# Editing a minibinder against an Oryzeae kinase-domain protein

The target was a serine-threonine/tyrosine-protein kinase catalytic domain-containing protein from Oryzeae.

Target sequence, possibly just one domain: MKGHLTAKADVFAFGVVTLETVAGRLNTDNSLEESKIYLLEWVWSLYEKKQVLGIVDPRLKAFNPKEAMRVIHVALLCTQGSPHQ

Starting binder: DKKKELVKAFLTLIRIYDEIVALEKDGNPADIKKKKKLFKRIKKLADIIKKGKVNEKVLKRFFKDIKTLFDKKDQKILKKIFKLFIKAYKALN

All structures and binding effects here were predicted by a model, so experiments might show something different.

## 1. I77→K

The binder edit I77→K came out far ahead in the prediction, and this design became the parent for further edits. On helix 4, isoleucine had made no consistent contact, whereas lysine brushed target V17, E20, T21 and L26. On helix 1, binder Y17 and I20 also settled against target T21. A positive charge near the acidic E20 may have helped, although such light contacts hardly explained so large a gain.

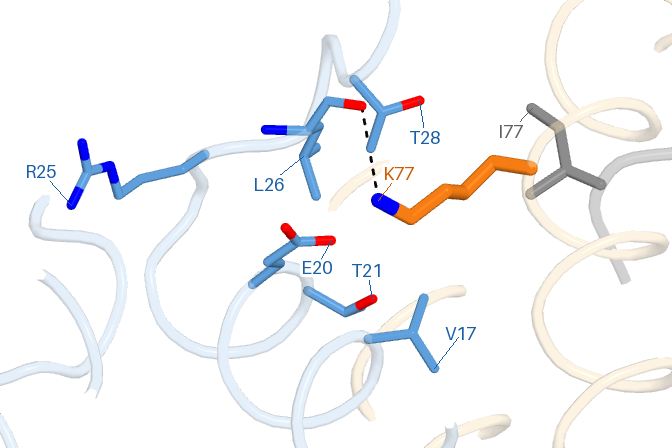
I77→K near target V17, E20, T21 and L26, with the old side chain gray, the new one orange and target residues blue. Here and below, any dashes link polar atoms that lie close in one sampled model; a bond that most other predictions lack is treated as absent in the text.

## 2. I16→V + I20→V

I16→V + I20→V gave a poorer predicted binder than the parent. Binder V16 rested against target L60 and F63, where isoleucine had only grazed V22 and L60, and binder T12 and E19 gained contacts with the same loop. However, V20 scarcely reached target T21 and L60, and binder Y17 lost T21. Valine is one carbon smaller, and the looser fit at T21 possibly outweighed the gains.

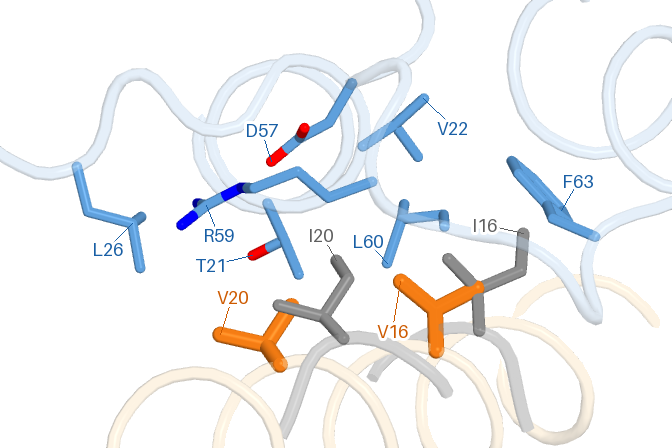
I16→V + I20→V with target T21, V22, L60 and F63.

## 3. K77→F + K80→Y

With K77→F + K80→Y, the design was less likely to bind, by the model. Both rings lay against target V17, and binder F77 also met target L26. The like-charge pairing of binder K80 with target K36 disappeared, and binder E5 formed a salt bridge to target R70. Yet binder L13 and A88 both lost target F14, which may have cost more than the rings supplied.

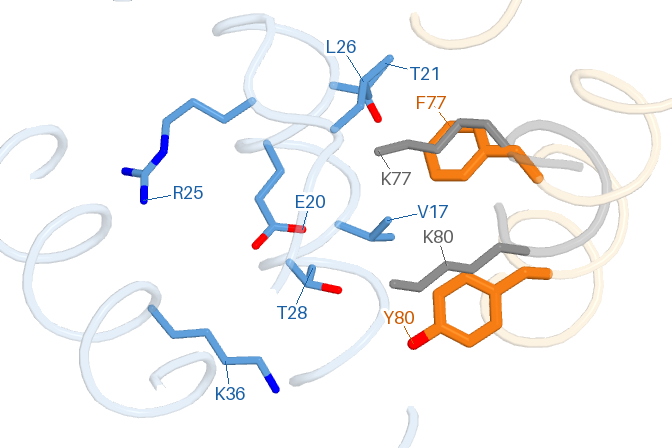
K77→F + K80→Y with target V17, E20, L26 and K36.

## 4. I81→W + L84→T

I81→W + L84→T fell far behind in the prediction. In the parent, binder L84 had nestled against target A13, F14 and V17, with binder I81 lightly touching the same helix. The model could not place the edited binder reliably, so its contacts offered no explanation. Crowding by tryptophan and loss of nonpolar surface with threonine were both plausible.

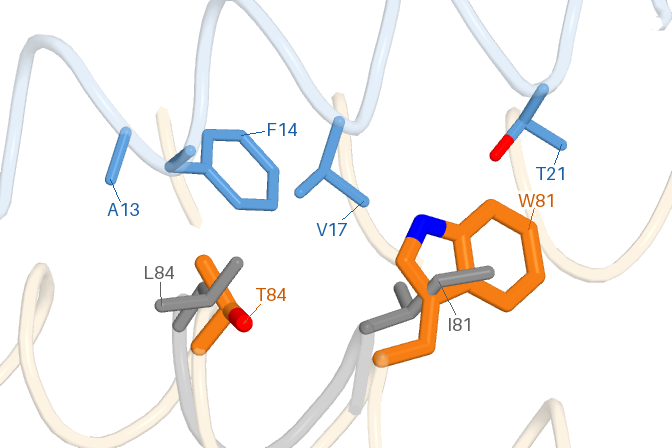
I81→W + L84→T with target A13, F14, V17 and T21.

## 5. K2→L + K80→A

K2→L + K80→A was predicted to destabilize the complex. Binder L2 grazed target L77, where lysine had had no lasting partner, while binder A80 made no steady contact in place of the lysine near target K36. Relieving that possible repulsion brought no net benefit, perhaps because binder Y17 and I20 both came away from target T21.

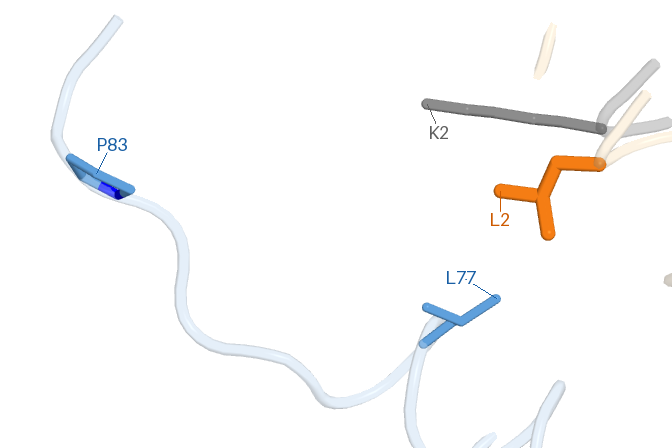
K2→L with target L77 and P83.

## 6. K77→V + F85→M

A much poorer predicted binder resulted from K77→V + F85→M. Valine kept none of the light contacts of binder K77. Methionine still met target F14, as phenylalanine had, but binder L13 and A88 lost that ring, and binder I20 lost target T21. Either edit could have loosened this hydrophobic cluster.

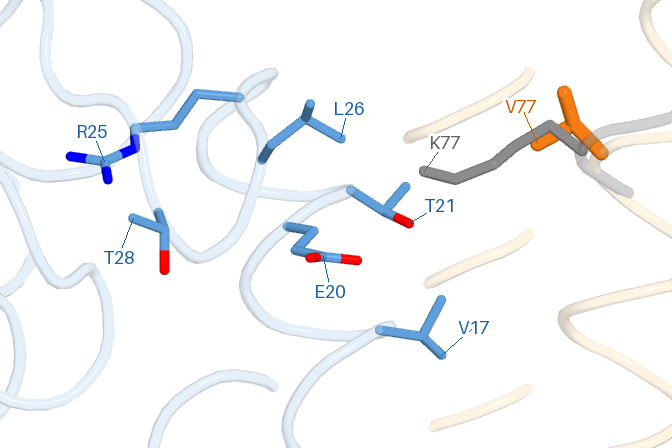
K77→V with target V17, E20, T21 and L26.

## 7. K2→Q + R15→F

K2→Q + R15→F came out behind the parent in the prediction. Binder position 2 had no regular partner before or after. Binder R15 had formed a salt bridge with target E67, and phenylalanine put no contact in its place, making the lost charge pair the likelier cause.

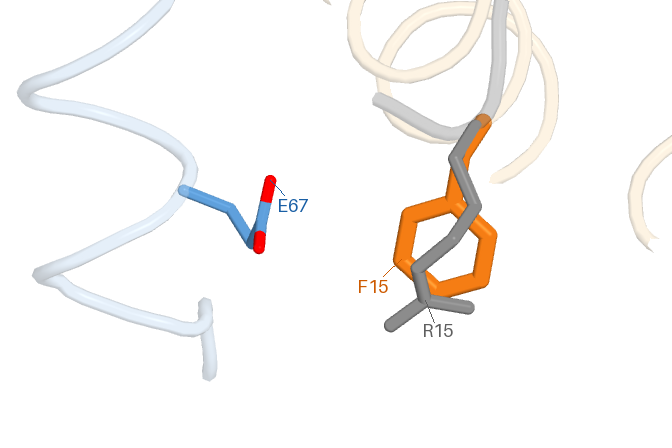
R15→F with target E67.

## 8. I16→F + L84→M

By the model, I16→F + L84→M made binding far less likely. Binder F16 pressed against target V22, L60 and A68, engaging more than isoleucine had. Nearby, binder E19 gained target L60, and binder I20 exchanged target T21 for D57. Binder M84 kept target A13 and V17 but lost F14. The departures from F14 and T21 may have mattered most, though neither edit was tested alone.

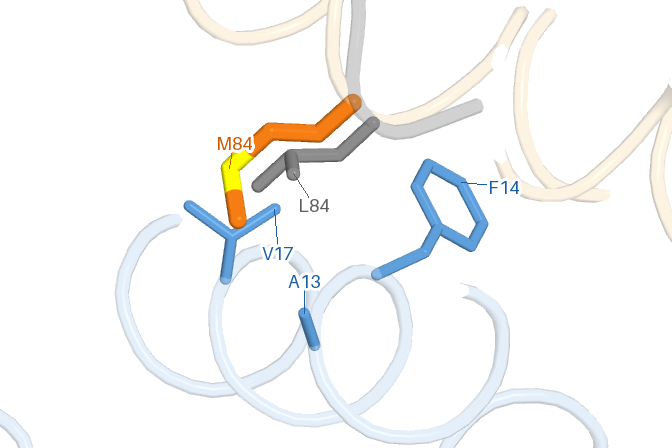
L84→M with target A13, F14 and V17.

## 9. F85→Q

F85→Q alone was predicted to destabilize the complex greatly. Glutamine still lay against target F14, but binder L13 lost F14 and binder I20 lost target T21, as in design 6. A polar amide is a poor substitute for an aromatic ring among hydrophobic residues. Together, the two designs suggested that binder F85 also supported its neighbours' packing.

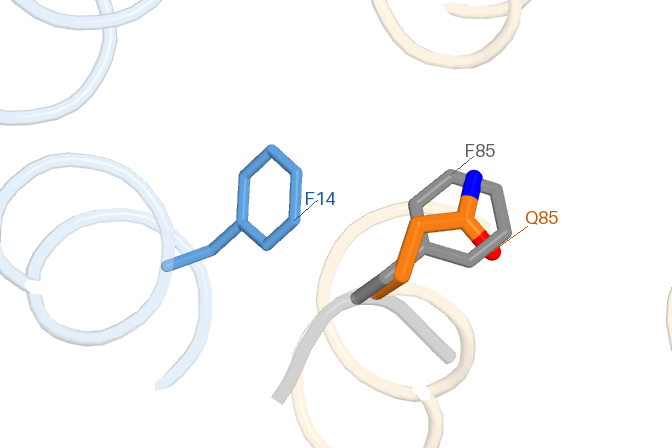
F85→Q with target F14.

## 10. T12→D + R15→K

T12→D + R15→K made a better predicted binder, and both edits joined I77→K in the parent. Binder D12 kept threonine's contacts with target E67 and V71 and added a salt bridge to R70, despite sitting near the negative E67. Binder K15 preserved arginine's salt bridge to E67 and also lay against that residue.

Binder L13 gained target V71 and binder I16 gained A68 and V71, while binder I20 lost target T21 and L60. The complementary charges may have drawn helix 1 toward the target helix bearing E67 and R70, but the edits' separate shares remained unknown.

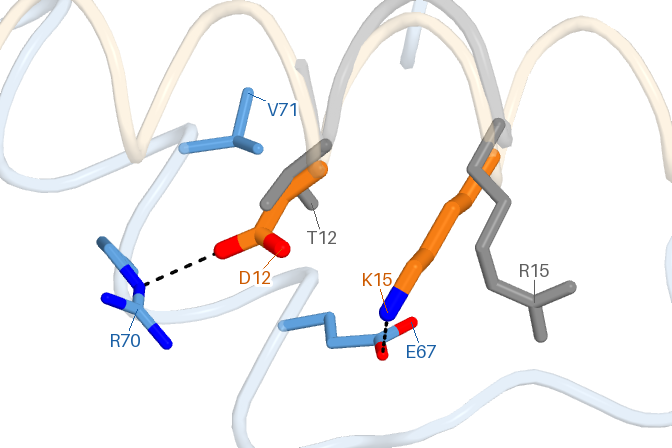
T12→D + R15→K with target E67, R70 and V71.

## 11. A9→L

A9→L left the design far behind the new parent in the prediction. Alanine had rested on target V74, and leucine reached F14 and V71 as well. Although binder I20 regained target L60, binder L13 lost target V71, and binder D12 and K15 no longer fitted closely against target E67. The larger side chain probably acted as a wedge where a methyl group had fitted.

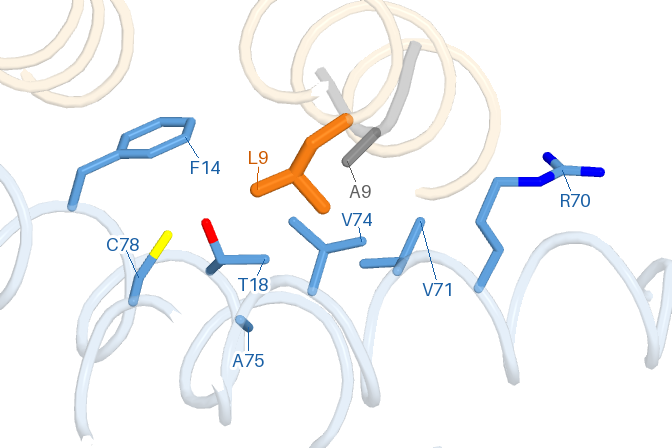
A9→L with target F14, V71 and V74.

## 12. E19→R

Predicted binding was essentially unchanged by E19→R, and the parent stayed. Arginine leaned on target L60 just as glutamate had. This tolerance of reversed charge suggested that the contact relied on the carbon stem both side chains share.

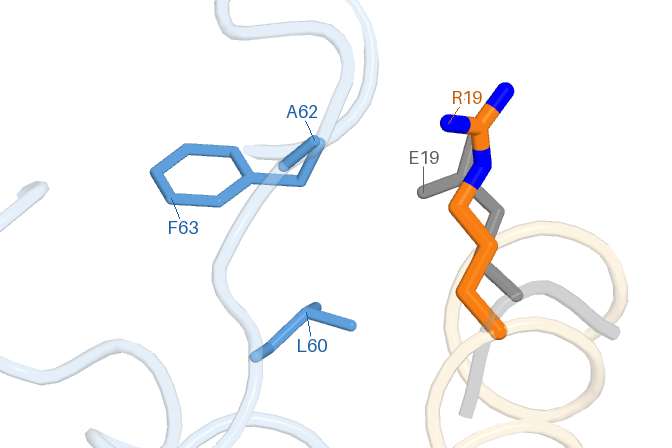
E19→R with target L60, A62 and F63.

## 13. D12→N + K15→L

The design carrying D12→N + K15→L was less likely to bind, according to the model. Binder N12 still touched target E67 and V71 but lacked the salt bridge to R70, while binder L15 merely skimmed E67 and could not pair with its charge. Since asparagine closely resembles aspartate in shape, the result supported a role for charge at one or both positions.

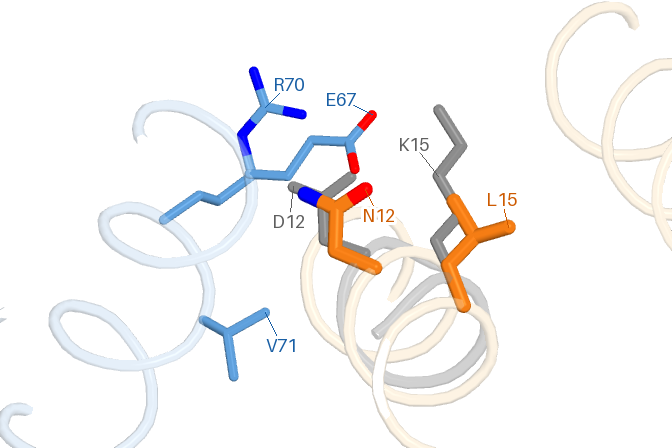
D12→N + K15→L with target E67, R70 and V71.

## 14. K8→L + E19→Q

K8→L + E19→Q was predicted to stabilize the complex, and both edits were carried into the parent. Binder L8 lay against target R70 as lysine had, without bringing a positive charge beside it. Binder Q19 traded contact with target L60 for a hydrogen bond to the backbone of A62, and binder I81 settled onto target T21. Reduced repulsion, the hydrogen bond, or both could have produced the gain.

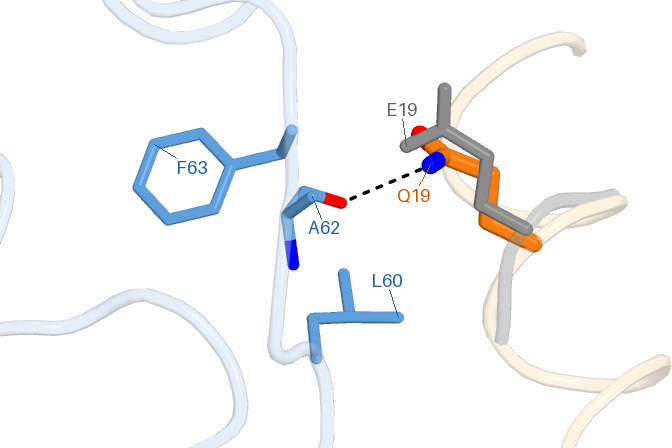
E19→Q with target L60, A62 and F63.

## 15. K80→R

K80→R came out about level with the parent in the prediction and was not kept. Arginine retained the contact that lysine by then made with target V17 and added a salt bridge to target E20. Charged groups give up favourable interactions with water when they pair, which may explain why this bridge brought no clear gain.

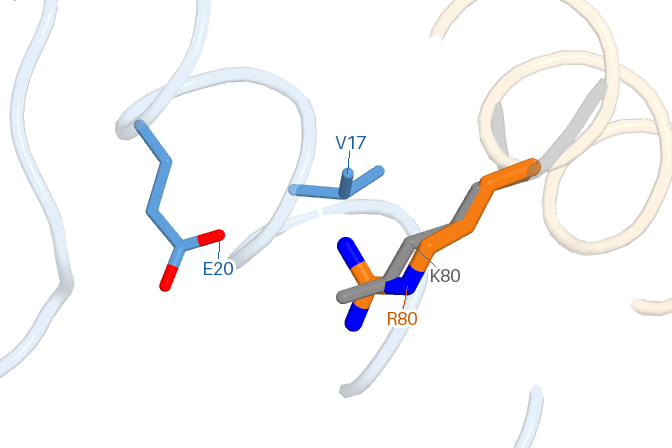
K80→R with target V17 and E20.

## 16. L13→M

L13→M yielded a poorer predicted binder. Leucine had spanned target F14, T18, T21 and V71, linking two target helices. Methionine kept all but F14, and binder I81 lost target T21. Branched leucine seemingly filled this space better than the more flexible, unbranched chain.

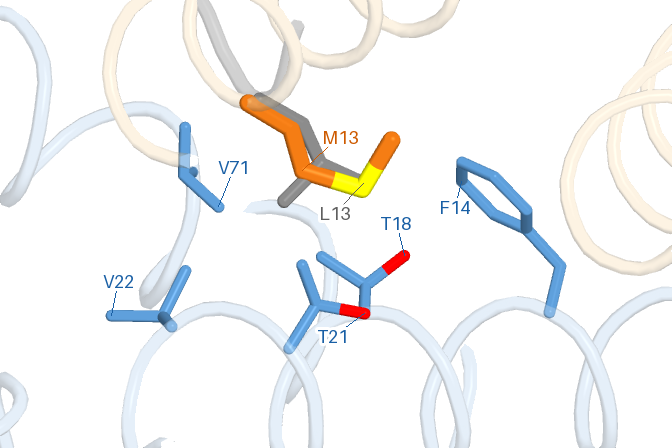
L13→M with target F14, T18, T21 and V71.

## 17. E5→D + A88→T

With E5→D + A88→T, the model found binding about as likely as before, so the parent was retained. Binder D5 brushed target R70 and V74 like the glutamate, and binder T88 kept alanine's contacts with target V11 and F14. Binder I81 moved from target T21 to V17, and binder A91 lost target A7. Both edited sites appeared to tolerate modest changes, unless opposing effects cancelled.

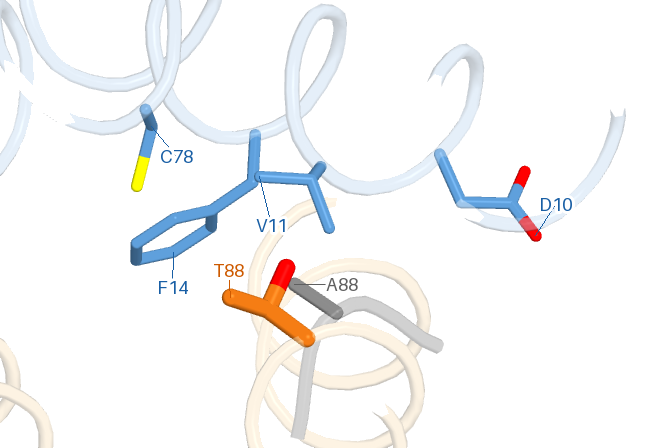
A88→T with target D10, V11, F14 and C78.

## What the predictions favored

Design 14 was the best overall, combining K8→L + T12→D + R15→K + E19→Q + I77→K. It was a far better predicted binder than the start, with a confidently modelled interface.

Final binder: DKKKELVLAFLDLIKIYDQIVALEKDGNPADIKKKKKLFKRIKKLADIIKKGKVNEKVLKRFFKDIKTLFDKKDQKKLKKIFKLFIKAYKALN

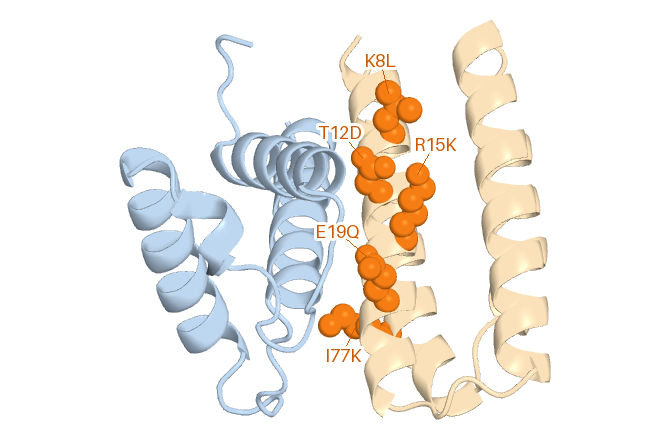
The final complex, with the target pale blue, the binder pale orange and side chains that differ from the start as orange spheres.

The predictions favored a close hydrophobic fit of binder helices 1 and 4 around target F14, V17, T21, V71 and V74. Single edits gave the clearest evidence: the binder did best with small alanine at 9, branched leucine at 13 and aromatic phenylalanine at 85. Paired edits also argued, less directly, for keeping binder I16, I20, I81 and L84.

Around that core, the model favored an acidic residue at binder position 12 and a basic one at 15, facing target R70 and E67 respectively. Binder L8 beside target R70 and binder Q19 at the target loop backbone were favored as a pair. Lysine was strongly preferred to isoleucine at binder position 77, though it was not among the final design's firm contacts.

The changes to avoid, by these predictions, were bulk at binder position 9, loss of the ring at 85, and hydrophobic replacements for the charges at 15 and 77. Every design that lost a contact with target F14 came out behind in the prediction, whatever it gained elsewhere.